# Side-chain replacements in a minibinder against a YgiT-type zinc finger protein

The binder covered a surface of a bacterial YgiT-type zinc finger protein formed by loops, strands and an adjoining helix. The target sequence may represent one domain of the protein.

Target: MTCFECGGEIIRKTTSFIMYDTDHKPVLFEDVEAGECTQCGEKYLDGHTVEKIEKILEGGASGSTREIKVPVISLAA

Starting minibinder, 84 residues: QKFNSDFGYSLKLVRQRQRLRNARGRGREEARRVIRPLIREESRERVERMLEFLTELLENDPNMSPSMRESYQIIRDIVIEVLQ

Predicted starting complex, target first:
């Protein structure tokens, strides 16, 4: 499979990434089986994974979840 | 069809679909207003590849939900419009 962003080769990889729910709150997805372009780093998901992620983003993360702390740094000075 | 469904969805497209879903409550025109400039900023070659990719995805992914299908059809319609 060829990356549609840059034409590079895509390899299977376990990865993580952040998406934002409908309230604009960040959600970190870990241990995601994906393809990753070796040239530009774009990630590719299968349809089952996409459906699961989108349900979570619409319905909110419920049940047992781990949270991380992220520093907020303002550049408005 | 010869679609490989293992990794058929770029994260970039998934993020664009999320933006479309957030905008669709204000109508199709708002969704077009948000997405069209992003597509117009791409090179023609990349937009043509996006059209090919979206077409293959829409025709060949047996796991695509009706909601995903509708969203990607809207994006493909915008891609077609930009290429005219």
């Amino acid at each position: 499979m060829t990356c549609f962003e840059c034409g590079g080769e895509i390899i299977r990889k376990t990865t993580s990434f952040i998406m934002y729910d409908t309230d604009h709150k960040p959600v970190l997805f870990e241990d995601v089986e994906a393809g990753e372009c070796t040239q530009c780093g774009e990630k590719y998901l299968d349809g089952h994974t996409v459906e699961k992620i989108e349900k979570i983003l619409e319905g909110g993360a419920s049940g047992s979840t781990r949270e991380i702390k992220v520093p907020v740094i303002s550049l408005a000075a | 069809q010869k679609f490989n469904s293992d990794f058929g969805y770029s994260l970039k497209l998934v993020r664009q679909r999320q933006r479309l879903r957030n905008a669709r409550g204000r109508g199709r025109e708002e969704a077009r207003r948000v997405i069209r400039p992003l597509i117009r900023e791409e090179s023609r070659e990349r937009v043509e590849r996006m059209l090919e990719f979206l077409t293959e995805l829409l025709e060949n992914d047996p796991n695509m939900s009706p909601s995903m299908r509708e969203s990607y059809q809207i994006i493909r319609d915008i891609v077609i419009e930009v290429l005219q």

All structures and binding outcomes were computed, and no affinity measurement supports them. Each candidate was compared with its parent, the best design at that point. Residues belong to the binder unless assigned to the target.

## The binder's N-terminal segment and helical positions

The first candidate combined Phe7 to Trp in a loop, Ser10 to Asp in the strand, Arg21 to Lys in helix 1 and Arg49 to Lys in helix 3. It was a poorer predicted binder. Neither it nor the starting design could be placed reliably on the target, so contacts offered no explanation.

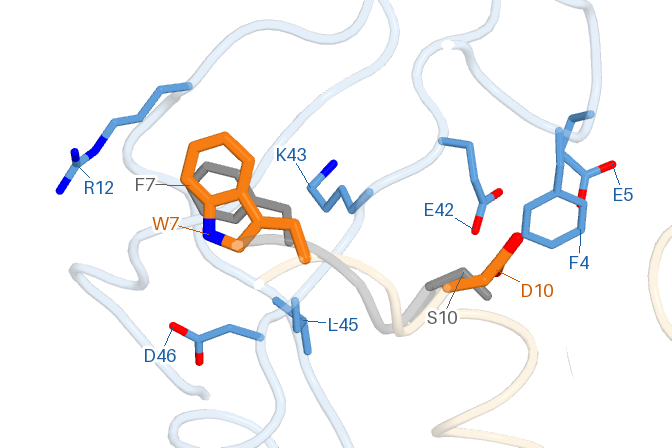
Phe7 to Trp and Ser10 to Asp with target Phe4, Arg12, Glu42 and Leu45, showing old side chains in gray, new ones in orange and target residues in blue. The close-ups each come from a single predicted structure, whose polar contacts are dashed; only those that persist from model to model count as bonds in the text.

For Tyr9 to Lys in the strand, Leu13 to Val and Arg21 to Leu in helix 1, and Arg46 to Phe in helix 3, the predicted effect was negative. The binding position stayed uncertain, and no single replacement could be blamed.

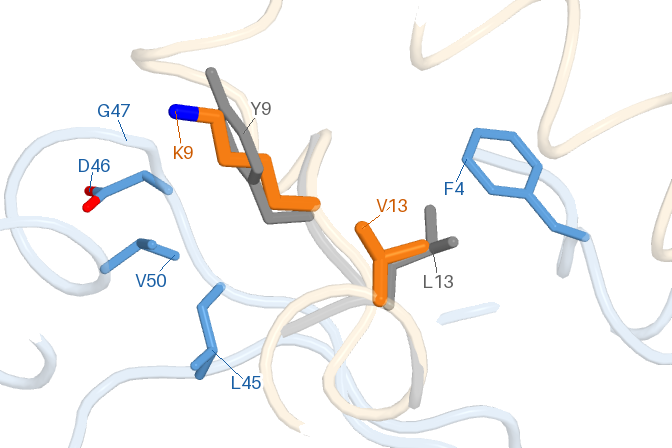
Tyr9 to Lys and Leu13 to Val with target Phe4, Leu45, Gly47 and Val50.

Asn63 to Glu, in a later loop, left predicted binding essentially unchanged. The new carboxylate only grazed target Glu51, an unlikely partner given its own negative charge. The starting design remained the parent.

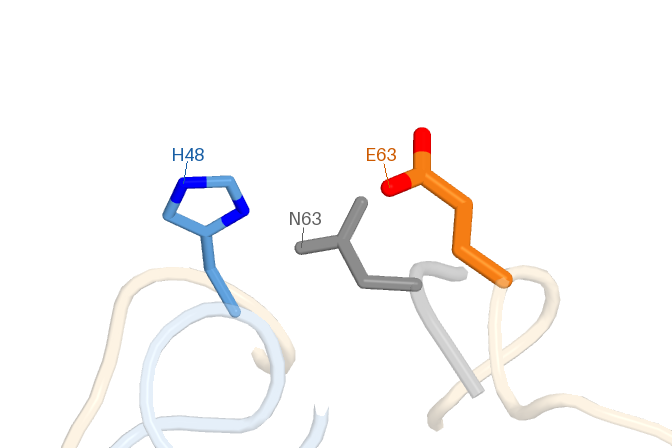
Asn63 to Glu with target His48.

Phe7 to Tyr, together with Leu11 to Glu, Leu13 to Val and Val14 to Trp in helix 1, gave a poorer predicted binder. These replacements added polarity and redistributed bulk, but no dependable complex emerged to show which mattered.

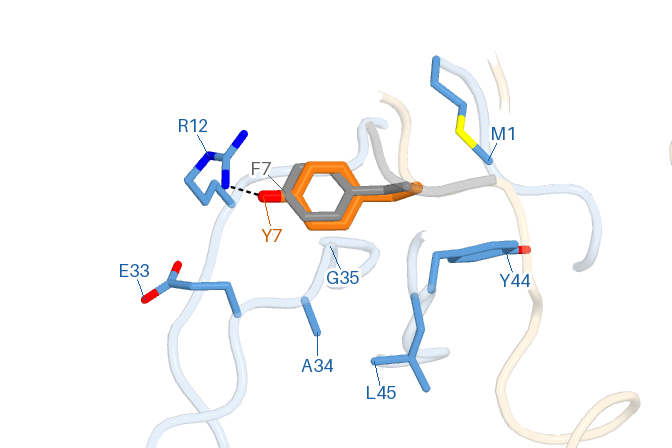
Phe7 to Tyr with target Arg12, Ala34, Tyr44 and Leu45.

## The target's Phe4 loop and strand edge

Arg46 to Leu, alone in helix 3, had a positive predicted effect, and this candidate became the parent. The binder now took a defined position, with Leu46 against target Phe4. A compact hydrocarbon side chain probably suited that aromatic ring better than a long, charged one. Phe had appeared at position 46 only alongside other replacements, so its own merit was unknown.

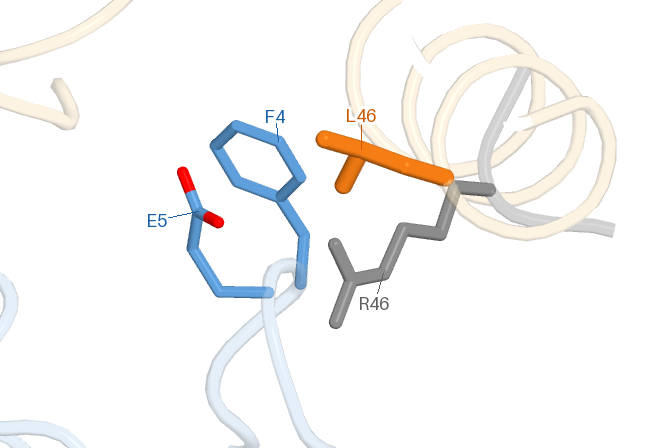
Arg46 to Leu with target Phe4 and Glu5.

The next candidate carried Gly8 to Ala in the strand, Lys12 to Arg and Leu13 to Gly in helix 1, and Phe53 to Gln in helix 3. Its predicted effect was neutral, and it was not retained. Ala8 preserved the backbone hydrogen bond to target Leu45, and Arg12 kept the salt bridge to target Glu5 and the backbone bond to target Glu42. Positions 13 and 53 both lost contact with target Phe4, and 53 also left target Tyr44. New contacts may have compensated, including Ser10 with target Glu42 and Gln18 with target Met19.

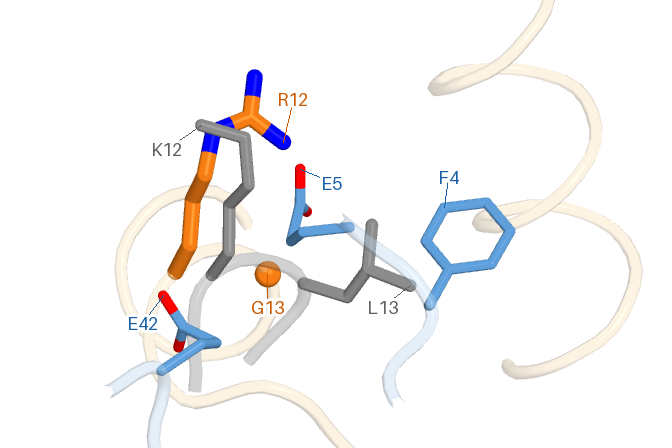
Lys12 to Arg and Leu13 to Gly with target Phe4, Glu5 and Glu42.

A poorer predicted binder resulted from Tyr9 to Glu, Arg17 to Gln and Asn22 to Leu in helix 1, and Arg49 to Ala. The candidate had no reliable placement. In the parent, Tyr9 lay against target Gly47 and Val50, Arg17 formed a salt bridge with target Glu54, and Arg49 hydrogen-bonded to the backbone of target Phe4 and Glu5. Asn22 made only marginal contact. Removing an aromatic ring and two positive charges plausibly cost several useful interactions at once.

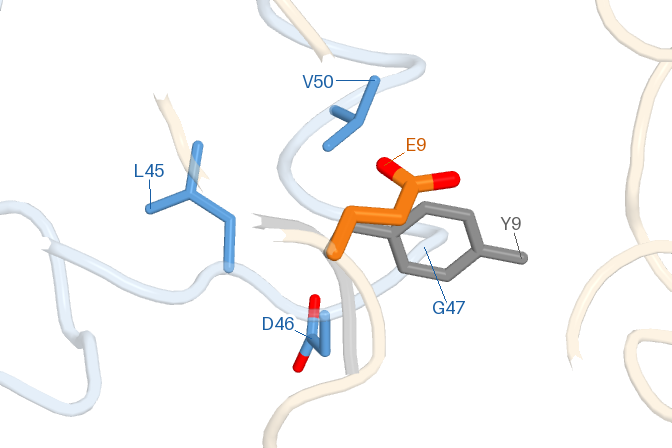
Tyr9 to Glu with target Leu45, Asp46, Gly47 and Val50.

## The binder's N-terminal loop and neighboring helices

Asp6 to Asn had no appreciable predicted effect and was not kept. Asp6 had only brushed target Leu45 and Asp46, whereas Asn6 formed a backbone hydrogen bond with the latter. Removing a negative charge beside a target carboxylate was chemically reasonable but brought no clear benefit.

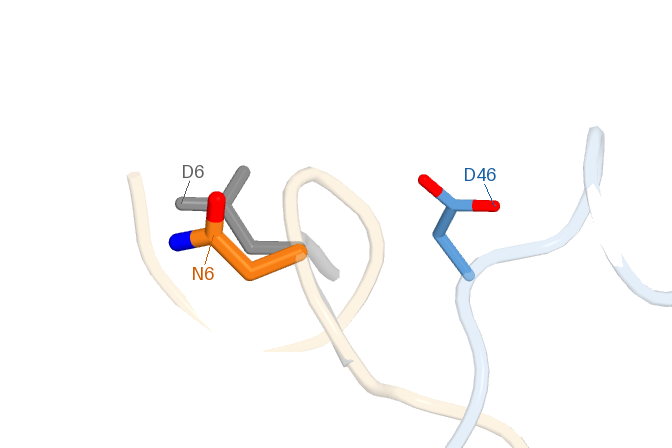
Asp6 to Asn with target Asp46.

The predicted effect of Asp6 to Val, Phe7 to Trp, Leu13 to Gln and Phe53 to Leu was negative, and the placement became uncertain. Phe7 had rested among target Arg12, Glu33, Ala34, Gly35, Tyr44 and Leu45, where the larger Trp may have fitted badly. Leu13 and Phe53 had contacted target Phe4, although an earlier candidate had tolerated losing both contacts.

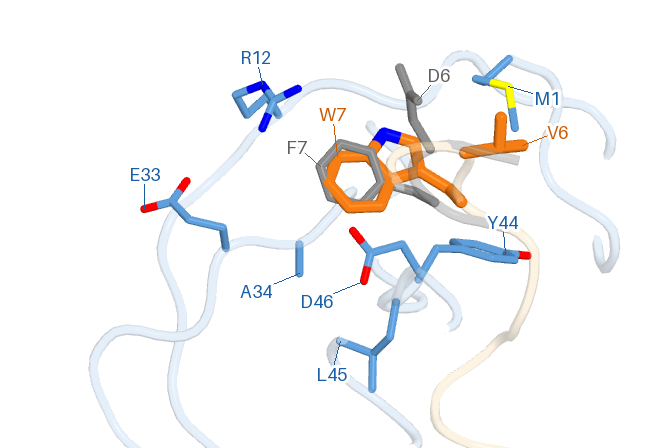
Phe7 to Trp and Asp6 to Val with target Arg12, Tyr44, Leu45 and Asp46.

Phe7 to Ala, Leu11 to Asp, Leu13 to Met and Met50 to Leu in helix 3 produced a far poorer predicted binder. It too lacked a dependable position. Leu11 had lain against target Phe17 and Lys43, while Leu13 and Met50 had touched target Phe4. Deleting the Phe7 ring and putting a charge in place of Leu11 were the more drastic changes and the likelier causes, though neither was isolated.

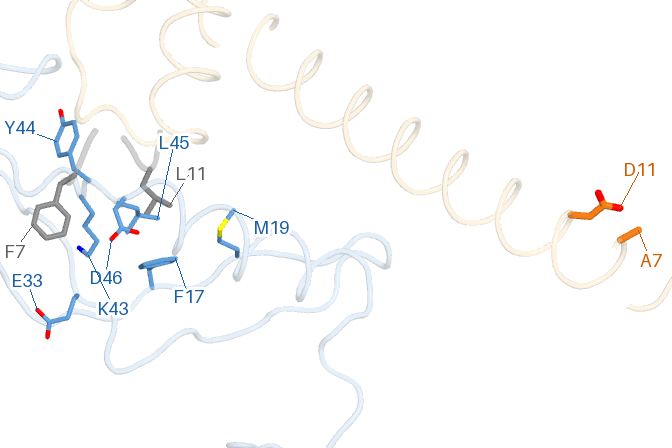
Phe7 to Ala and Leu11 to Asp, overlaid on the parent's pose, with target Phe17, Lys43, Tyr44 and Leu45.

With Ser5 to Asn in the loop, the predicted effect was negligible, and the parent stood. Ser5 had no persistent target contact, and Asn5 only just reached target Asp46. Arg49 lost its hydrogen bond to the backbone of target Phe4 without evident cost.

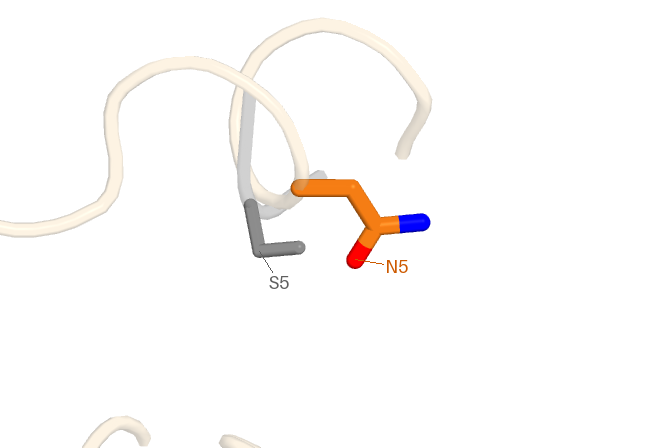
Ser5 to Asn, with no target residue near enough to be drawn.

## Helix 2 and the interface rim

Pro37 to Glu, in helix 2, yielded a far better predicted binder, which became the parent. Neither side chain contacted the target persistently, so the effect was presumably indirect. Proline lacks the backbone NH needed for helical hydrogen bonding, and its removal may have steadied the fold. Ser10, Gln18 and Glu42 gained contacts with target Glu42, Met19 and Phe4, respectively. Arg21 lost its salt bridge to target Glu58, and Arg49 its bond to the backbone of target Phe4.

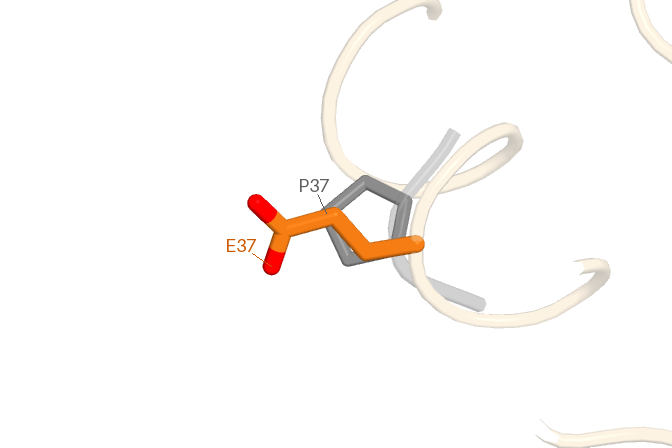
Pro37 to Glu, with the parent overlaid on the candidate's pose and no target residue near enough to be drawn.

Asp6 to Ala was neutral for predicted binding and was not adopted on its own. A contact with target Asp46 gave way to a backbone hydrogen bond with that residue. As with Asn, the acidic side chain appeared dispensable.

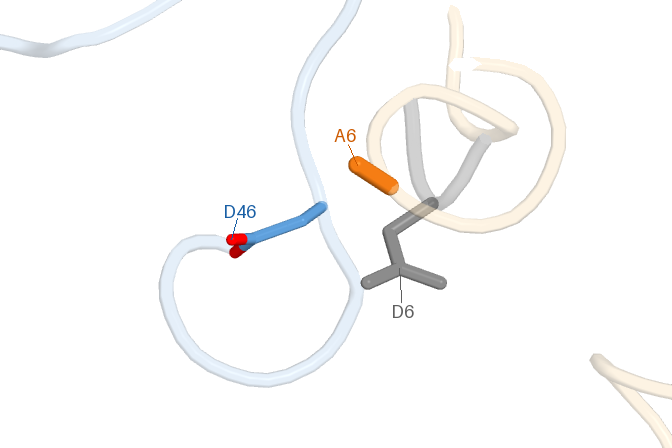
Asp6 to Ala with target Asp46.

## Positions around target Met1 and Phe4

Asn4 to Asp and Asp6 to Ala in the loop, Ala31 to Gly in helix 2, and Phe53 to His together had a positive predicted effect. All four were carried forward. The binder shifted, and His53 met target Phe4, whereas Phe53 in this parent had lain against target Gly47, His48 and Glu51. Ala6 again bonded to the backbone of target Asp46, Asp4 grazed target Met1, and position 31 stayed out of contact.

Phe3, Phe7 and Ser10 gained contacts with target Met1, Ile10 and Phe4, respectively, while Phe7 left target Ala34, Tyr44 and Leu45. The imidazole of His53 may have suited the neighboring aromatic ring, but no single replacement could be credited.

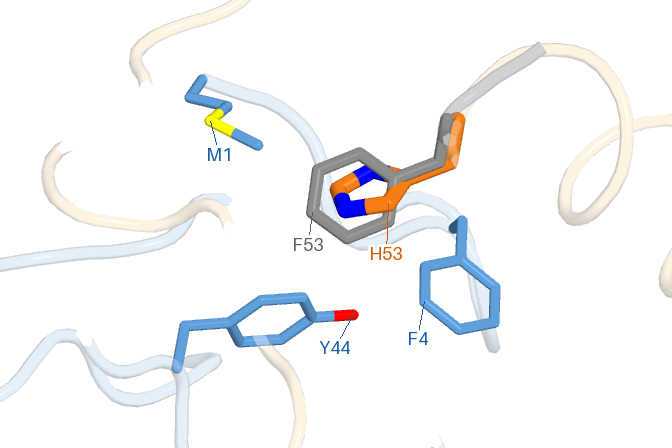
Phe53 to His with target Met1, Phe4 and Tyr44, the parent overlaid on the candidate's pose.

For Lys2 to Val, Phe3 to Met and Ala6 to Lys in the loop, with Leu13 to Ile, the predicted effect was strongly negative. Positions 2 and 3 lost contact with target Met1, and position 13 with target Phe4. Lys6 gave up the backbone bond to target Asp46 and approached target Arg12, where like charges probably repelled. Phe7 returned to its earlier neighbors, and Tyr9 lost packing against target Leu45 and Asp46.

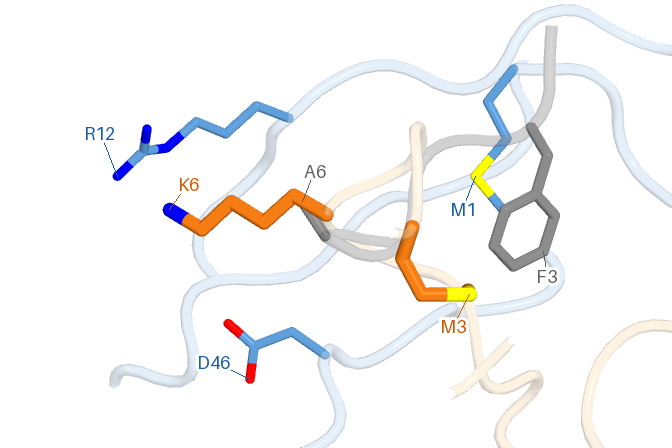
Ala6 to Lys and Phe3 to Met with target Met1, Arg12 and Asp46.

Phe3 to Lys, Phe7 to Met, Arg21 to Ala and Leu46 to Asp made a poorer predicted binder. Lys3 lost target Met1, and Met7 exchanged target Met1, Ile10, Arg12 and Gly35 for Ala34, Leu45 and Asp46. Ala21 could not maintain the parent's salt bridges to target Glu54 and Glu58. Asp46 of the binder placed a negative charge beside target Glu5, where Leu had packed. Any of these changes could have contributed, and scattered new contacts did not offset them.

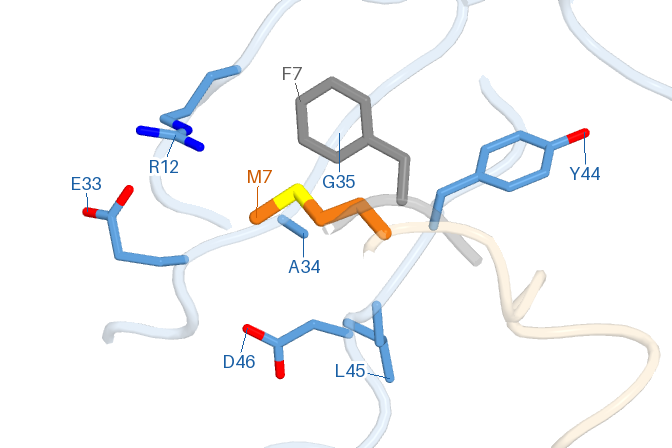
Phe7 to Met with target Arg12, Ala34, Leu45 and Asp46.

## The interface as a whole

The best design carried Asn4 to Asp, Asp6 to Ala, Ala31 to Gly, Pro37 to Glu, Arg46 to Leu and Phe53 to His. It was a far better predicted binder than the start, with a confidently modelled interface.

Final sequence: QKFDSAFGYSLKLVRQRQRLRNARGRGREEGRRVIRELIREESRELVERMLEHLTELLENDPNMSPSMRESYQIIRDIVIEVLQ

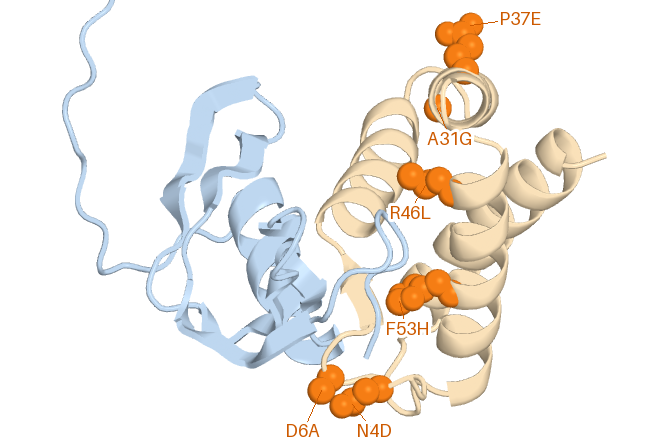
The final complex, with the target in pale blue, the binder in pale orange and side chains differing from the start as orange spheres.

The predictions favored backbone pairing of binder positions 6, 8, 9 and 11 with target Lys43, Leu45 and Asp46. Aromatic and aliphatic side chains flanked this pairing: Phe3 at target Met1, Phe7 at target Ile10 and Arg12, Tyr9 and Val14 at target Val50, and Leu11 at target Phe17. Leu13, Arg49, Met50 and His53 surrounded target Phe4, with the nonpolar Leu46 beside target Glu5. Positive side chains suited the acidic patches, with Lys12 near target Glu5, and Arg17 and Arg21 at the helix bearing target Glu54 and Glu58.

The predictions also favored Glu over Pro at position 37, away from the interface. Leu46 and Glu37 were the only gains shown by single replacements. On the weaker evidence of combined replacements, they argued against replacing Phe3 or Phe7, acidic residues at 9, 11 or 46, a positive charge at 6, and removal of the arginines facing the target's acidic helix.